Antibody Fv design against a bacterial MoaD/ThiS family protein

The target, a bacterial MoaD/ThiS family protein: MHDGSKTIRVTVRLFTGLDKDVGEVGQNPRDGITLNLPKGTRLRKLTKMLDLPDRYSLAYFVNGKQVGLLRKLRDGDEVACLRPSAGG

The starting Fv, numbered sequentially along each chain: VH: QVQLVQSGAEVKKPGASVKVSCKASGYNFGDSWAHWVRQAPGQGLEWMGYIFPELNIIEYNQKFKDRVTMTRDTSTSTVYMELSSLRSEDTAVYYCAREYYEGGTIAYWGQGTLVTVSS VL: DVVMTQSPLSLPVTLGQPASISCRSSQSLLTSDGYNLLHWFQQRPGQSPRRLIYKVSNRDSGVPDRFSGSGSGTDFTLKISRVEAEDVGVYYCSQTLQNTQTFGGGTKVEIK

The two are predicted to dock like this:
């Protein structure tokens, strides 16, 4: 029996000028981009799908908590991407 | 054009609190890191912390962590810095400042707010 | 915290002559992306600070080309090729490598 879904739905918000680098994905990137992803997708793959510039140097937040690129995404996750104020 | 307009000068007694405001215009307020930096008379610059207003992400200089609170009001494009338990050594000009993503550091400064702590 | 040390603290210069300001950090400011996160600010008497140079050598818009920055790792220099009267003020270096951002103690440039 399938566990109820093979896909997850996430919302992505882009800040600090990143929204100007994202192409047409059906929604305003600043207000949110809705993506349907395979279950088990990690944040790094999401950043690659969006072709985010400098994606290894950005700061990422999921549901208000800072996370790394290996974070496994879950259904209903709200992802924020921004350029950090500090190098580290 | 980018503008950061701060509230006026204040005189406080030791032990009081002060809340300085910084109203932003000419850019997407919620989408830029805002900083607070102070300068005691005749002295250098001291970083107090930053806020990302849209997401309310805040980091304080450890020196001030127990006495400083940074907040924002997105409906008025305003950030606030409140410093409590004031002492005479807190007498300084308090600046708000804004990053510009090109360059990755503070680019624009408010006019400063003089806070004088005296008995 | 990263400690930023400037020298000299006071720099009297003759109008039209070069000036050089040193900034040293307690640890390397070089990122894995190949950038040094070292910046320069100018504060004229009675004014708010102004960013001059970001990431070592990038002049902000409206900054005259007589200002230049150089250095890497822990040692950085701000140069003014020909000092003008409007260059009087205090110059600060700063680092943004760590969350707690820090400034140098300042170098006061004045005309002899």
């Amino acid at each position: 029996m399938h566990d109820g879904s093979k896909t997850i739905r996430v919302t992505v918000r882009l800040f600090t000028g990143l929204d100007k680098d994202v192409g047409e994905v059906g929604q305003n990137p600043r207000d949110g981009i809705t993506l349907n992803l395979p279950k088990g997708t990690r944040l790094r793959k999401l950043t690659k799908m969006l072709d985010l510039p400098d994606r290894y140097s950005l700061a990422y937040f999921v549901n208000g908590k800072q996370v790394g690129l290996l974070r496994k995404l879950r259904d209903g996750d709200e992802v924020a991407c921004l350029r950090p104020s500090a190098g580290g | 054009q980018v503008q950061l307009v701060q509230s006026g000068a204040e005189v406080k007694k030791p032990g009081a609190s002060v809340k300085v405001s910084c109203k932003a215009s000419g850019y997407n307020f919620g989408d830029s890191w805002a900083h607070w930096v102070r300068q005691a008379p005749g002295q250098g610059l001291e970083w107090m912390g930053y806020i990302f207003p849209e997401l309310n992400i805040i980091e304080y200089n450890q020196k001030f962590k127990d006495r400083v609170t940074m907040t924002r009001d997105t409906s008025t494009s305003t950030v606030y810095m409140e410093l409590s338990s004031l002492r005479s050594e807190d007498t300084a000009v308090y600046y708000c400042a804004r990053e510009y993503y090109e360059g990755g550091t503070i680019a624009y400064w408010g006019q400063g707010t003089l806070v004088t702590v005296s008995s | 915290d990263v400690v930023m040390t400037q020298s000299p603290l006071s720099l009297p210069v003759t109008l039209g002559q070069p000036a050089s300001i040193s900034c040293r950090s307690s640890q390397s400011l070089l990122t894995s992306d190949g950038y040094n996160l070292l910046h320069w600010f100018q504060q004229r008497p009675g004014q708010s600070p102004r960013r001059l140079i970001y990431k070592v050598s990038n002049r902000d818009s409206g900054v005259p080309d007589r200002f230049s920055g150089s250095g890497s790792g822990t040692d950085f220099t701000l140069k003014i090729s020909r000092v003008e009267a409007e260059d009087v003020g205090v110059y600060y270096c700063s680092q943004t490598l760590q969350n707690t951002q820090t400034f140098g103690g300042g170098t006061k440039v004045e005309i002899k």

All structures and binding outcomes here were computed by a predictive model, and none was measured experimentally.

The first candidate changed VH glutamate 102 to lysine and VH glycine 103 to aspartate, and predicted affinity fell. Neither original CDR-H3 residue had a steady contact with the target, and the mutant could not be placed reliably, so contacts did not explain the result. The starting design remained the running best.

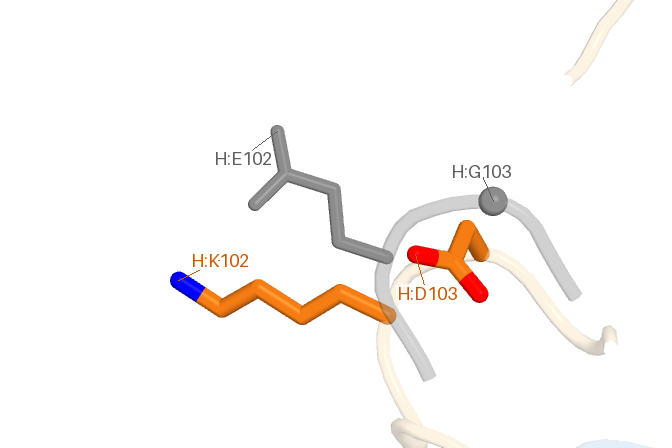
VH glutamate 102 to lysine and glycine 103 to aspartate, with old side chains in gray and new ones in orange; target residues, blue in the close-ups, are too distant to appear here. The close-ups each come from a single predicted structure, whose polar contacts are dashed; the text goes by what most predictions agree on, which may be fewer bonds.

Changing VH phenylalanine 52 to isoleucine and VL asparagine 99 to tryptophan was predicted to destabilize the complex severely. VH Phe52, in CDR-H2, had rested against target Phe15, Thr16 and Leu82, while VL Asn99 only grazed target Ala86. No dependable binding mode emerged. Losing an aromatic ring from a largely hydrophobic patch was a plausible cause, but the bulky tryptophan could also have contributed.

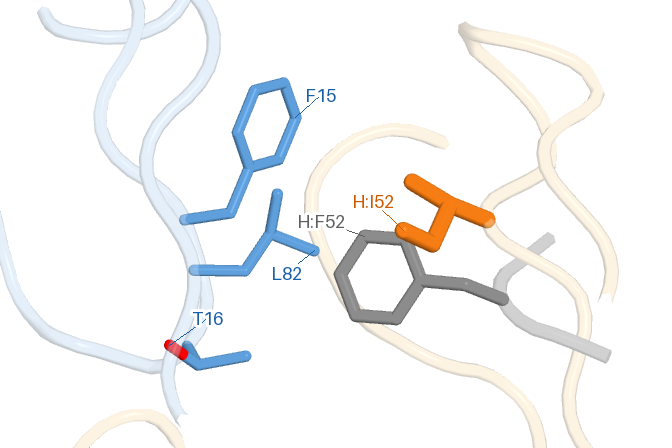
VH phenylalanine 52 to isoleucine, with target Phe15, Thr16 and Leu82.

With VH tyrosine 101 to leucine and VL leucine 97 to phenylalanine, computed binding went down. VH Tyr101 had lain against target Thr16 and Gly17, and VL Leu97 had formed backbone hydrogen bonds with target Gly87 and Gly88. The mutant's placement was uncertain, and the effects of the two mutations could not be separated.

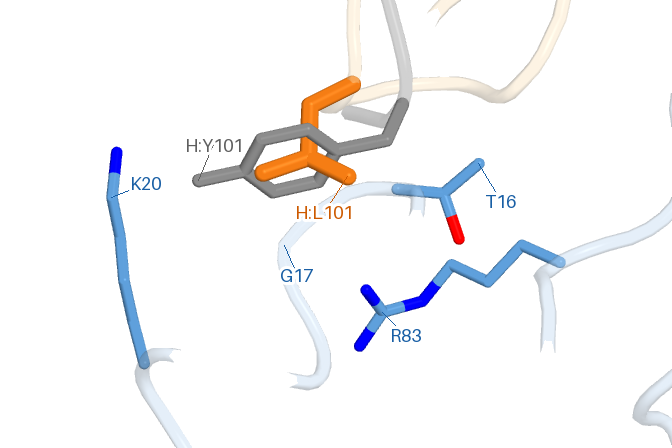
VH tyrosine 101 to leucine, with target Thr16, Gly17, Lys20 and Arg83.

The pairing of VH tryptophan 33 to tyrosine with VH isoleucine 57 to asparagine was predicted to be neutral. Like the tryptophan, VH Tyr33 covered target Leu82, Pro84 and Ser85 and hydrogen-bonded to the Arg83 backbone, and it added a bond to the Ser85 backbone, where VL Gln101 lost one. VH Asn57 still met target Phe61. Both replacements appeared to do much the same job as the originals, and neither was kept.

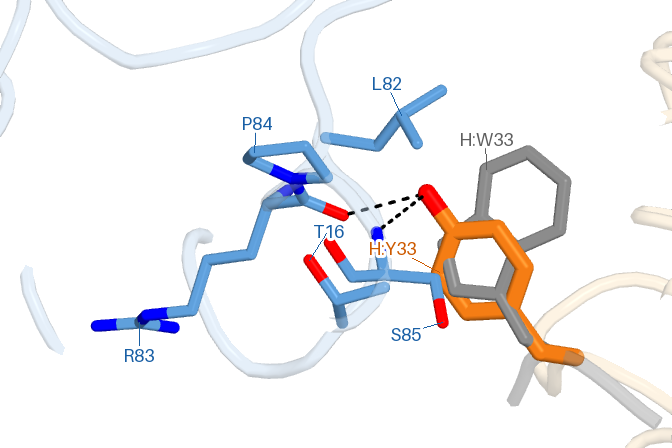
VH tryptophan 33 to tyrosine, with target Thr16, Leu82, Arg83, Pro84 and Ser85.

The candidate carrying VH aspartate 31 to glutamate and VH tyrosine 50 to methionine was a far poorer predicted binder. VH Asp31, in CDR-H1, had touched target Phe15, hydrogen-bonded to the Thr16 backbone and formed a salt bridge with Arg30. VH Tyr50 had leaned on target Ser85. Glutamate keeps the charge but reaches farther, which may have upset that network, although the model found no convincing arrangement and the methionine might equally have been responsible.

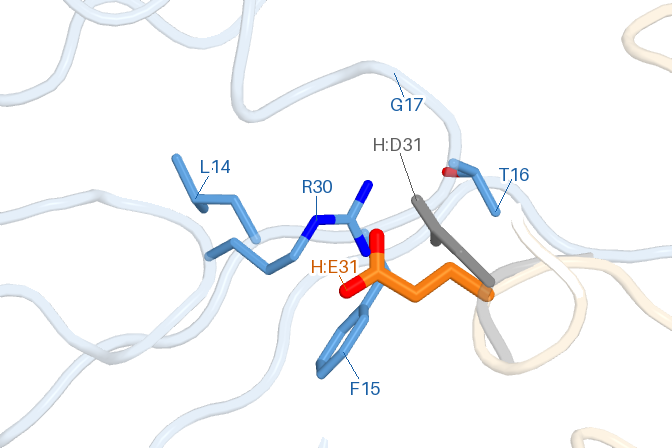
VH aspartate 31 to glutamate, laid onto the earlier design's pose, with target Leu14, Phe15, Thr16, Gly17 and Arg30.

When VL aspartate 33 went to proline and VL leucine 97 to glycine, predicted affinity fell. The proline, in CDR-L1, could not replace the aspartate's hydrogen bond to target Ser57. VL Gly97 merely brushed target Gly87, losing the backbone bonds to Gly87 and Gly88, and VL Gln101 let go of the target Ser85 backbone. Even backbone contacts can depend on residue identity, perhaps here because glycine made the loop more flexible.

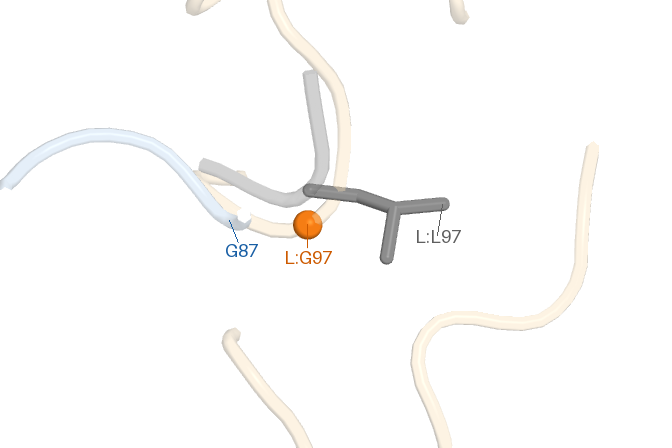
VL leucine 97 to glycine, with target Gly87.

Mutating VH tyrosine 50 to serine and VH phenylalanine 52 to serine sent computed binding sharply down. This removed the ring beside target Ser85 along with the ring against target Phe15, Thr16 and Leu82, and the complex could no longer be modelled with confidence. Small polar side chains probably left too much space unfilled at one or both sites.

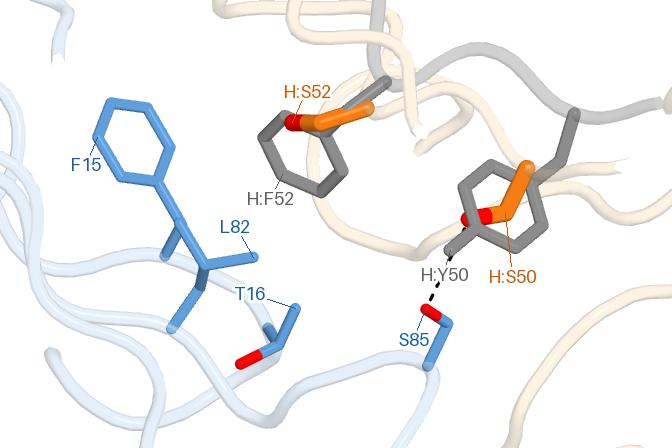
VH tyrosine 50 to serine and phenylalanine 52 to serine, with target Phe15, Thr16, Leu82 and Ser85.

On its own, VH tyrosine 50 to asparagine was predicted to stabilize the complex. Where the tyrosine had simply pressed against target Ser85, the asparagine hydrogen-bonded to it, while VH His35 gave up its own bond to that serine. A compact amide seemed to suit this polar spot, and the ring was evidently dispensable. This candidate became the running best.

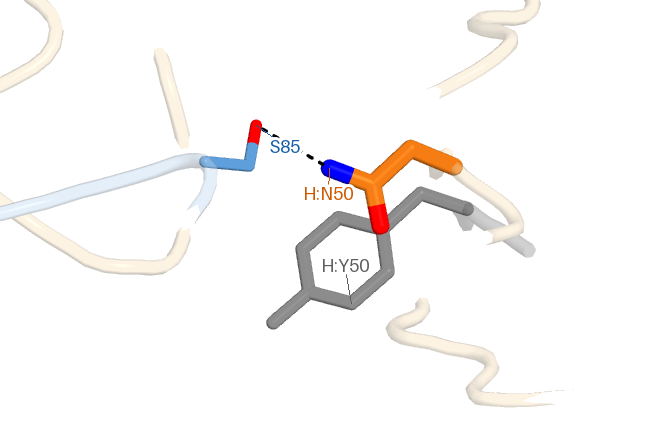
VH tyrosine 50 to asparagine, with target Ser85.

On that background, VL leucine 97 to phenylalanine left predicted affinity about the same. The backbone hydrogen bond from this CDR-L3 position moved from target Gly87 to Gly88, against which the new ring also settled, and VH Tyr101 gained a bond to target Lys20. The mutation was not kept, but its neutrality suggested that VH tyrosine 101 to leucine had been the costly half of the earlier pair.

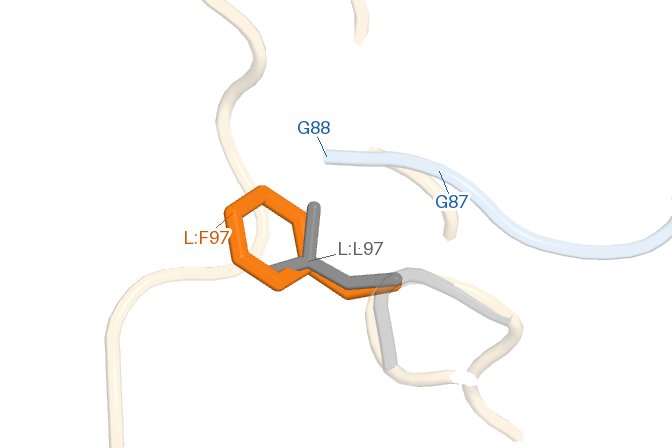
VL leucine 97 to phenylalanine, with target Gly87 and Gly88.

Next came VL threonine 96 to leucine, which was predicted to be strongly deleterious. The threonine's backbone hydrogen bond with target Gly87 gave way to leucine contacts with Ser85 and Ala86, and the pose shifted. VH Glu99 gained a hold on target Ala86, but VL Leu37 lost target Gly87 and VH Glu54 stopped resting against target Arg13. A larger, nonpolar side chain may have crowded the target's C-terminal tail.

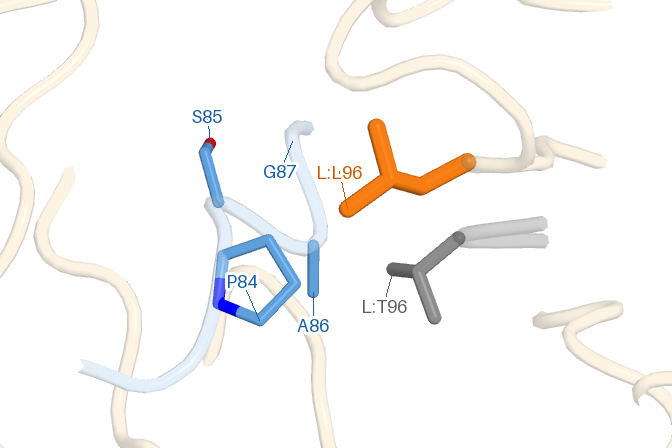
VL threonine 96 to leucine, with target Pro84, Ser85, Ala86 and Gly87.

Tried alone, VH tryptophan 33 to tyrosine left computed binding essentially unchanged. The tyrosine again lay across target Leu82, Pro84 and Ser85, though this time without the hydrogen bond to the Arg83 backbone, and VL Gln101 lost its bond to the target Ser85 backbone. Aromatic coverage seemed to matter more than those particular bonds. The running best kept its tryptophan.

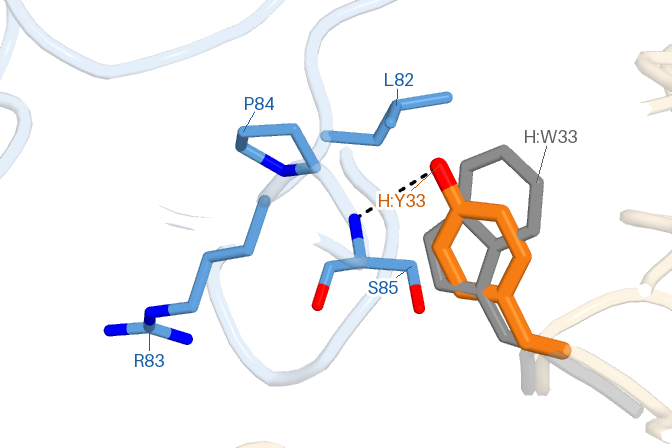
VH tryptophan 33 to tyrosine, with target Leu82, Arg83, Pro84 and Ser85.

The mutation of VH asparagine 50 to threonine gave a poorer predicted binder. Threonine hardly reached target Ser85 and did not hydrogen-bond to it. VH Glu99 and VL Gln101 also lost their bonds to that serine, although VH Glu59 gained one. Polarity alone was apparently insufficient, and the shorter, branched side chain may have disturbed the surrounding network.

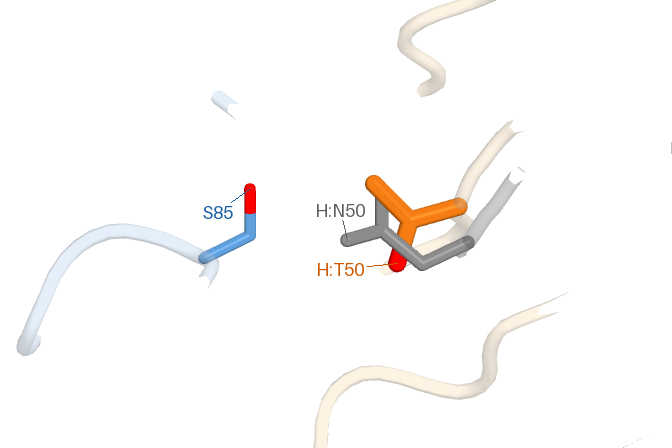
VH asparagine 50 to threonine, with target Ser85.

Combining VH isoleucine 106 to serine with VL serine 32 to glycine was predicted to be beneficial. VH residue 106 had no steady target contact before or after, and VL Gly32 came only into light contact with target Tyr56 and Ser57. The pose shifted, however: VH Ala97 met target Gly88, VH Glu99 bonded to the target Ala86 backbone, and VH His35 took the bond to target Ser85 back from VH Asn50. Smaller side chains may have let the tail settle deeper between VH and VL, but neither mutation could be credited alone. Both entered the running best.

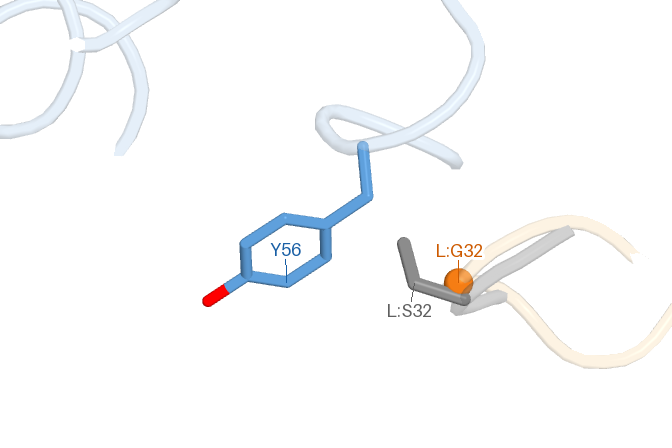
VL serine 32 to glycine, with the old binder laid onto the new pose and target Tyr56 drawn.

With VH leucine 55 to aspartate, predicted affinity fell steeply. The leucine, in CDR-H2, had sat against target Phe15. The aspartate instead touched target Pro38 and formed a salt bridge with Lys45, because the Fv was modelled in a different pose altogether. A charge beside the phenylalanine probably made the original site unfavorable, and the new salt bridge did not compensate.

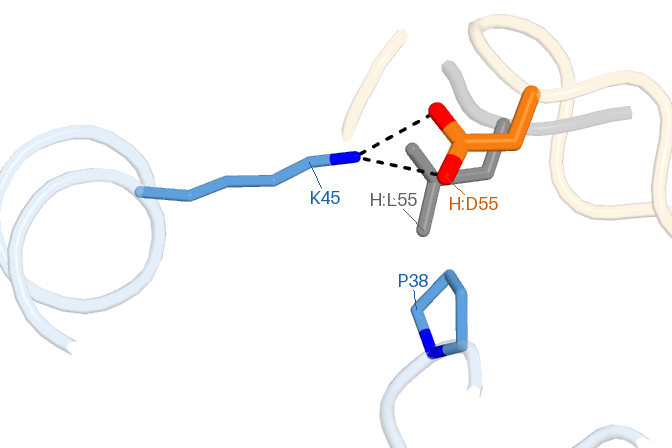
VH leucine 55 to aspartate, with the old binder laid onto the new pose and target Pro38 and Lys45 drawn.

Together, VH phenylalanine 52 to valine and VL threonine 96 to methionine were predicted to destabilize the complex. Valine kept target Leu82 but reached neither Phe15 nor Thr16, and VH Asp31 lost its bond to the target Thr16 backbone. In the running best, VL Thr96 hydrogen-bonded to the target Ser85 backbone and touched Ala86, whereas methionine only lay against Ser85. Either set of losses could have accounted for the decline.

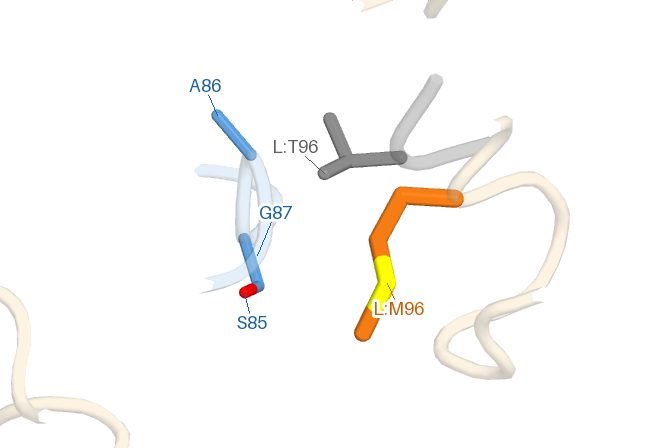
VL threonine 96 to methionine, with target Ser85, Ala86 and Gly87.

A candidate with VH phenylalanine 52 to threonine and VH leucine 55 to glutamate was a much poorer predicted binder. Threonine, like valine, retained only target Leu82. The glutamate stayed against target Phe15, placing a carboxylate where a hydrocarbon had been. VH Glu54 left that ring and gained a salt bridge to target Arg30, which apparently could not offset the loss of hydrophobic cover.

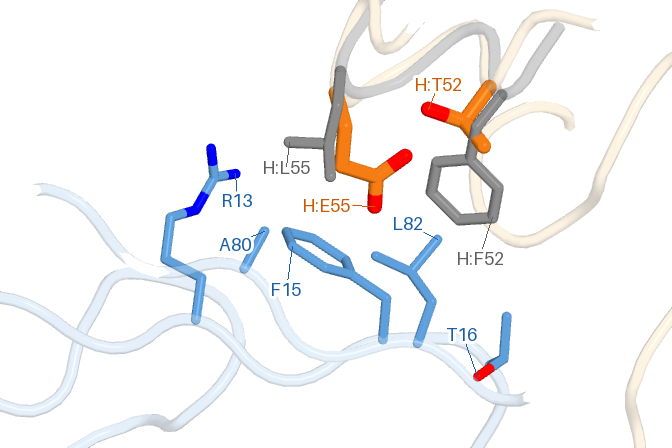
VH leucine 55 to glutamate and phenylalanine 52 to threonine, with target Arg13, Phe15, Thr16, Ala80 and Leu82.

Computed binding went down for the single mutation VH phenylalanine 52 to leucine. Leucine preserved the contacts with target Phe15 and Leu82 but missed Thr16. Farther away, VL Asp33 lost a hydrogen bond to the target Arg55 backbone, and VL Tyr35 lost one to target Ser57. Since even this conservative exchange carried a cost, the site seemed to need the breadth of a flat ring as well as hydrophobicity.

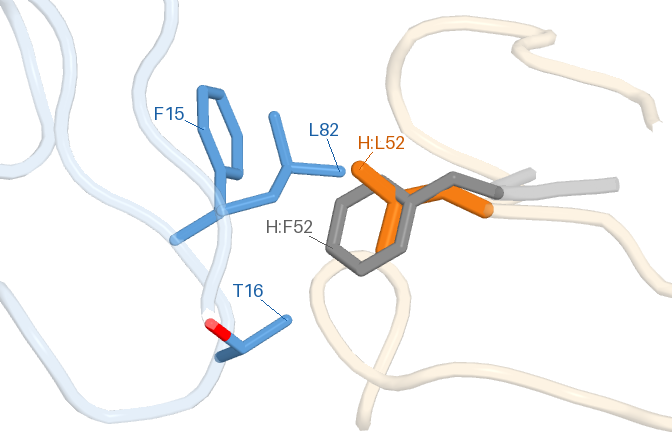
VH phenylalanine 52 to leucine, with target Phe15, Thr16 and Leu82.

With VL threonine 31 to isoleucine and VL asparagine 99 to leucine, predicted affinity rose. VL Ile31 stayed against target Ser57 without the threonine's hydrogen bond, and VL Tyr35 moved its bond from target Ser57 to Asp54. VL Leu99 nestled against target Phe61 and Gln66, which the asparagine had only skimmed. Nonpolar contact with Phe61 was an attractive explanation, though the mutations were not tested separately. Both joined the running best.

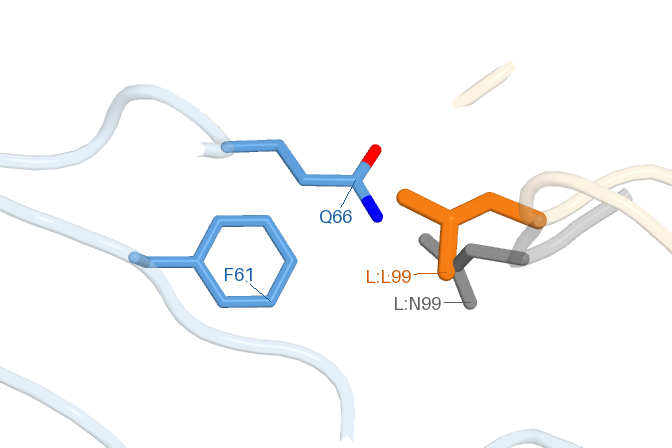
VL asparagine 99 to leucine, with target Phe61 and Gln66.

That candidate was the best overall and a far better predicted binder than the start, with a confidently modelled interface. It carried VH Asn50 and Ser106 together with VL Ile31, Gly32 and Leu99.

Its sequence: VH: QVQLVQSGAEVKKPGASVKVSCKASGYNFGDSWAHWVRQAPGQGLEWMGNIFPELNIIEYNQKFKDRVTMTRDTSTSTVYMELSSLRSEDTAVYYCAREYYEGGTSAYWGQGTLVTVSS VL: DVVMTQSPLSLPVTLGQPASISCRSSQSLLIGDGYNLLHWFQQRPGQSPRRLIYKVSNRDSGVPDRFSGSGSGTDFTLKISRVEAEDVGVYYCSQTLQLTQTFGGGTKVEIK

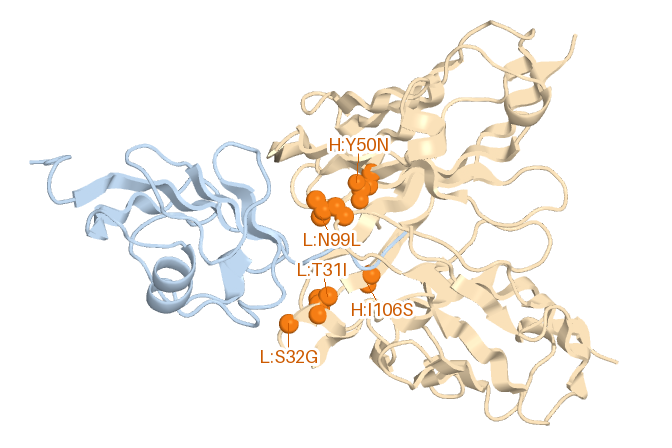
The final complex, with the target in pale blue, the binder in pale orange and the side chains that differ from the start as orange spheres.

Taken together, the predictions favored hydrophobic cover over target Phe15 and Leu82, supplied by phenylalanine at VH 52, leucine at VH 55 and either tryptophan or tyrosine at VH 33. Around that patch, VH Asp31 and Glu54 paired with target Arg30 and Arg13, and VH Tyr101 lay against target Thr16. Target Phe61 offered further nonpolar surface for VH Ile57 and VL Leu99, while VL Ile31, Asp33 and Tyr35 met the loop from target Asp54 to Ser57.

At the target's tail, Ser85 to Gly88, the predictions favored room and well-placed hydrogen-bonding groups, notably VH His35 and Glu99 and VL Thr96 and Gln101. Asparagine was preferred at VH 50, although its direct bond did not survive the shift in pose. The small VH Ser106 and VL Gly32 were favored as a pair, and VL 97 accepted leucine or phenylalanine.

The predictions argued against smaller side chains at VH 52, acidic ones at VH 55 and larger nonpolar ones at VL 96. New salt bridges did not rescue candidates that gave up hydrophobic cover of target Phe15.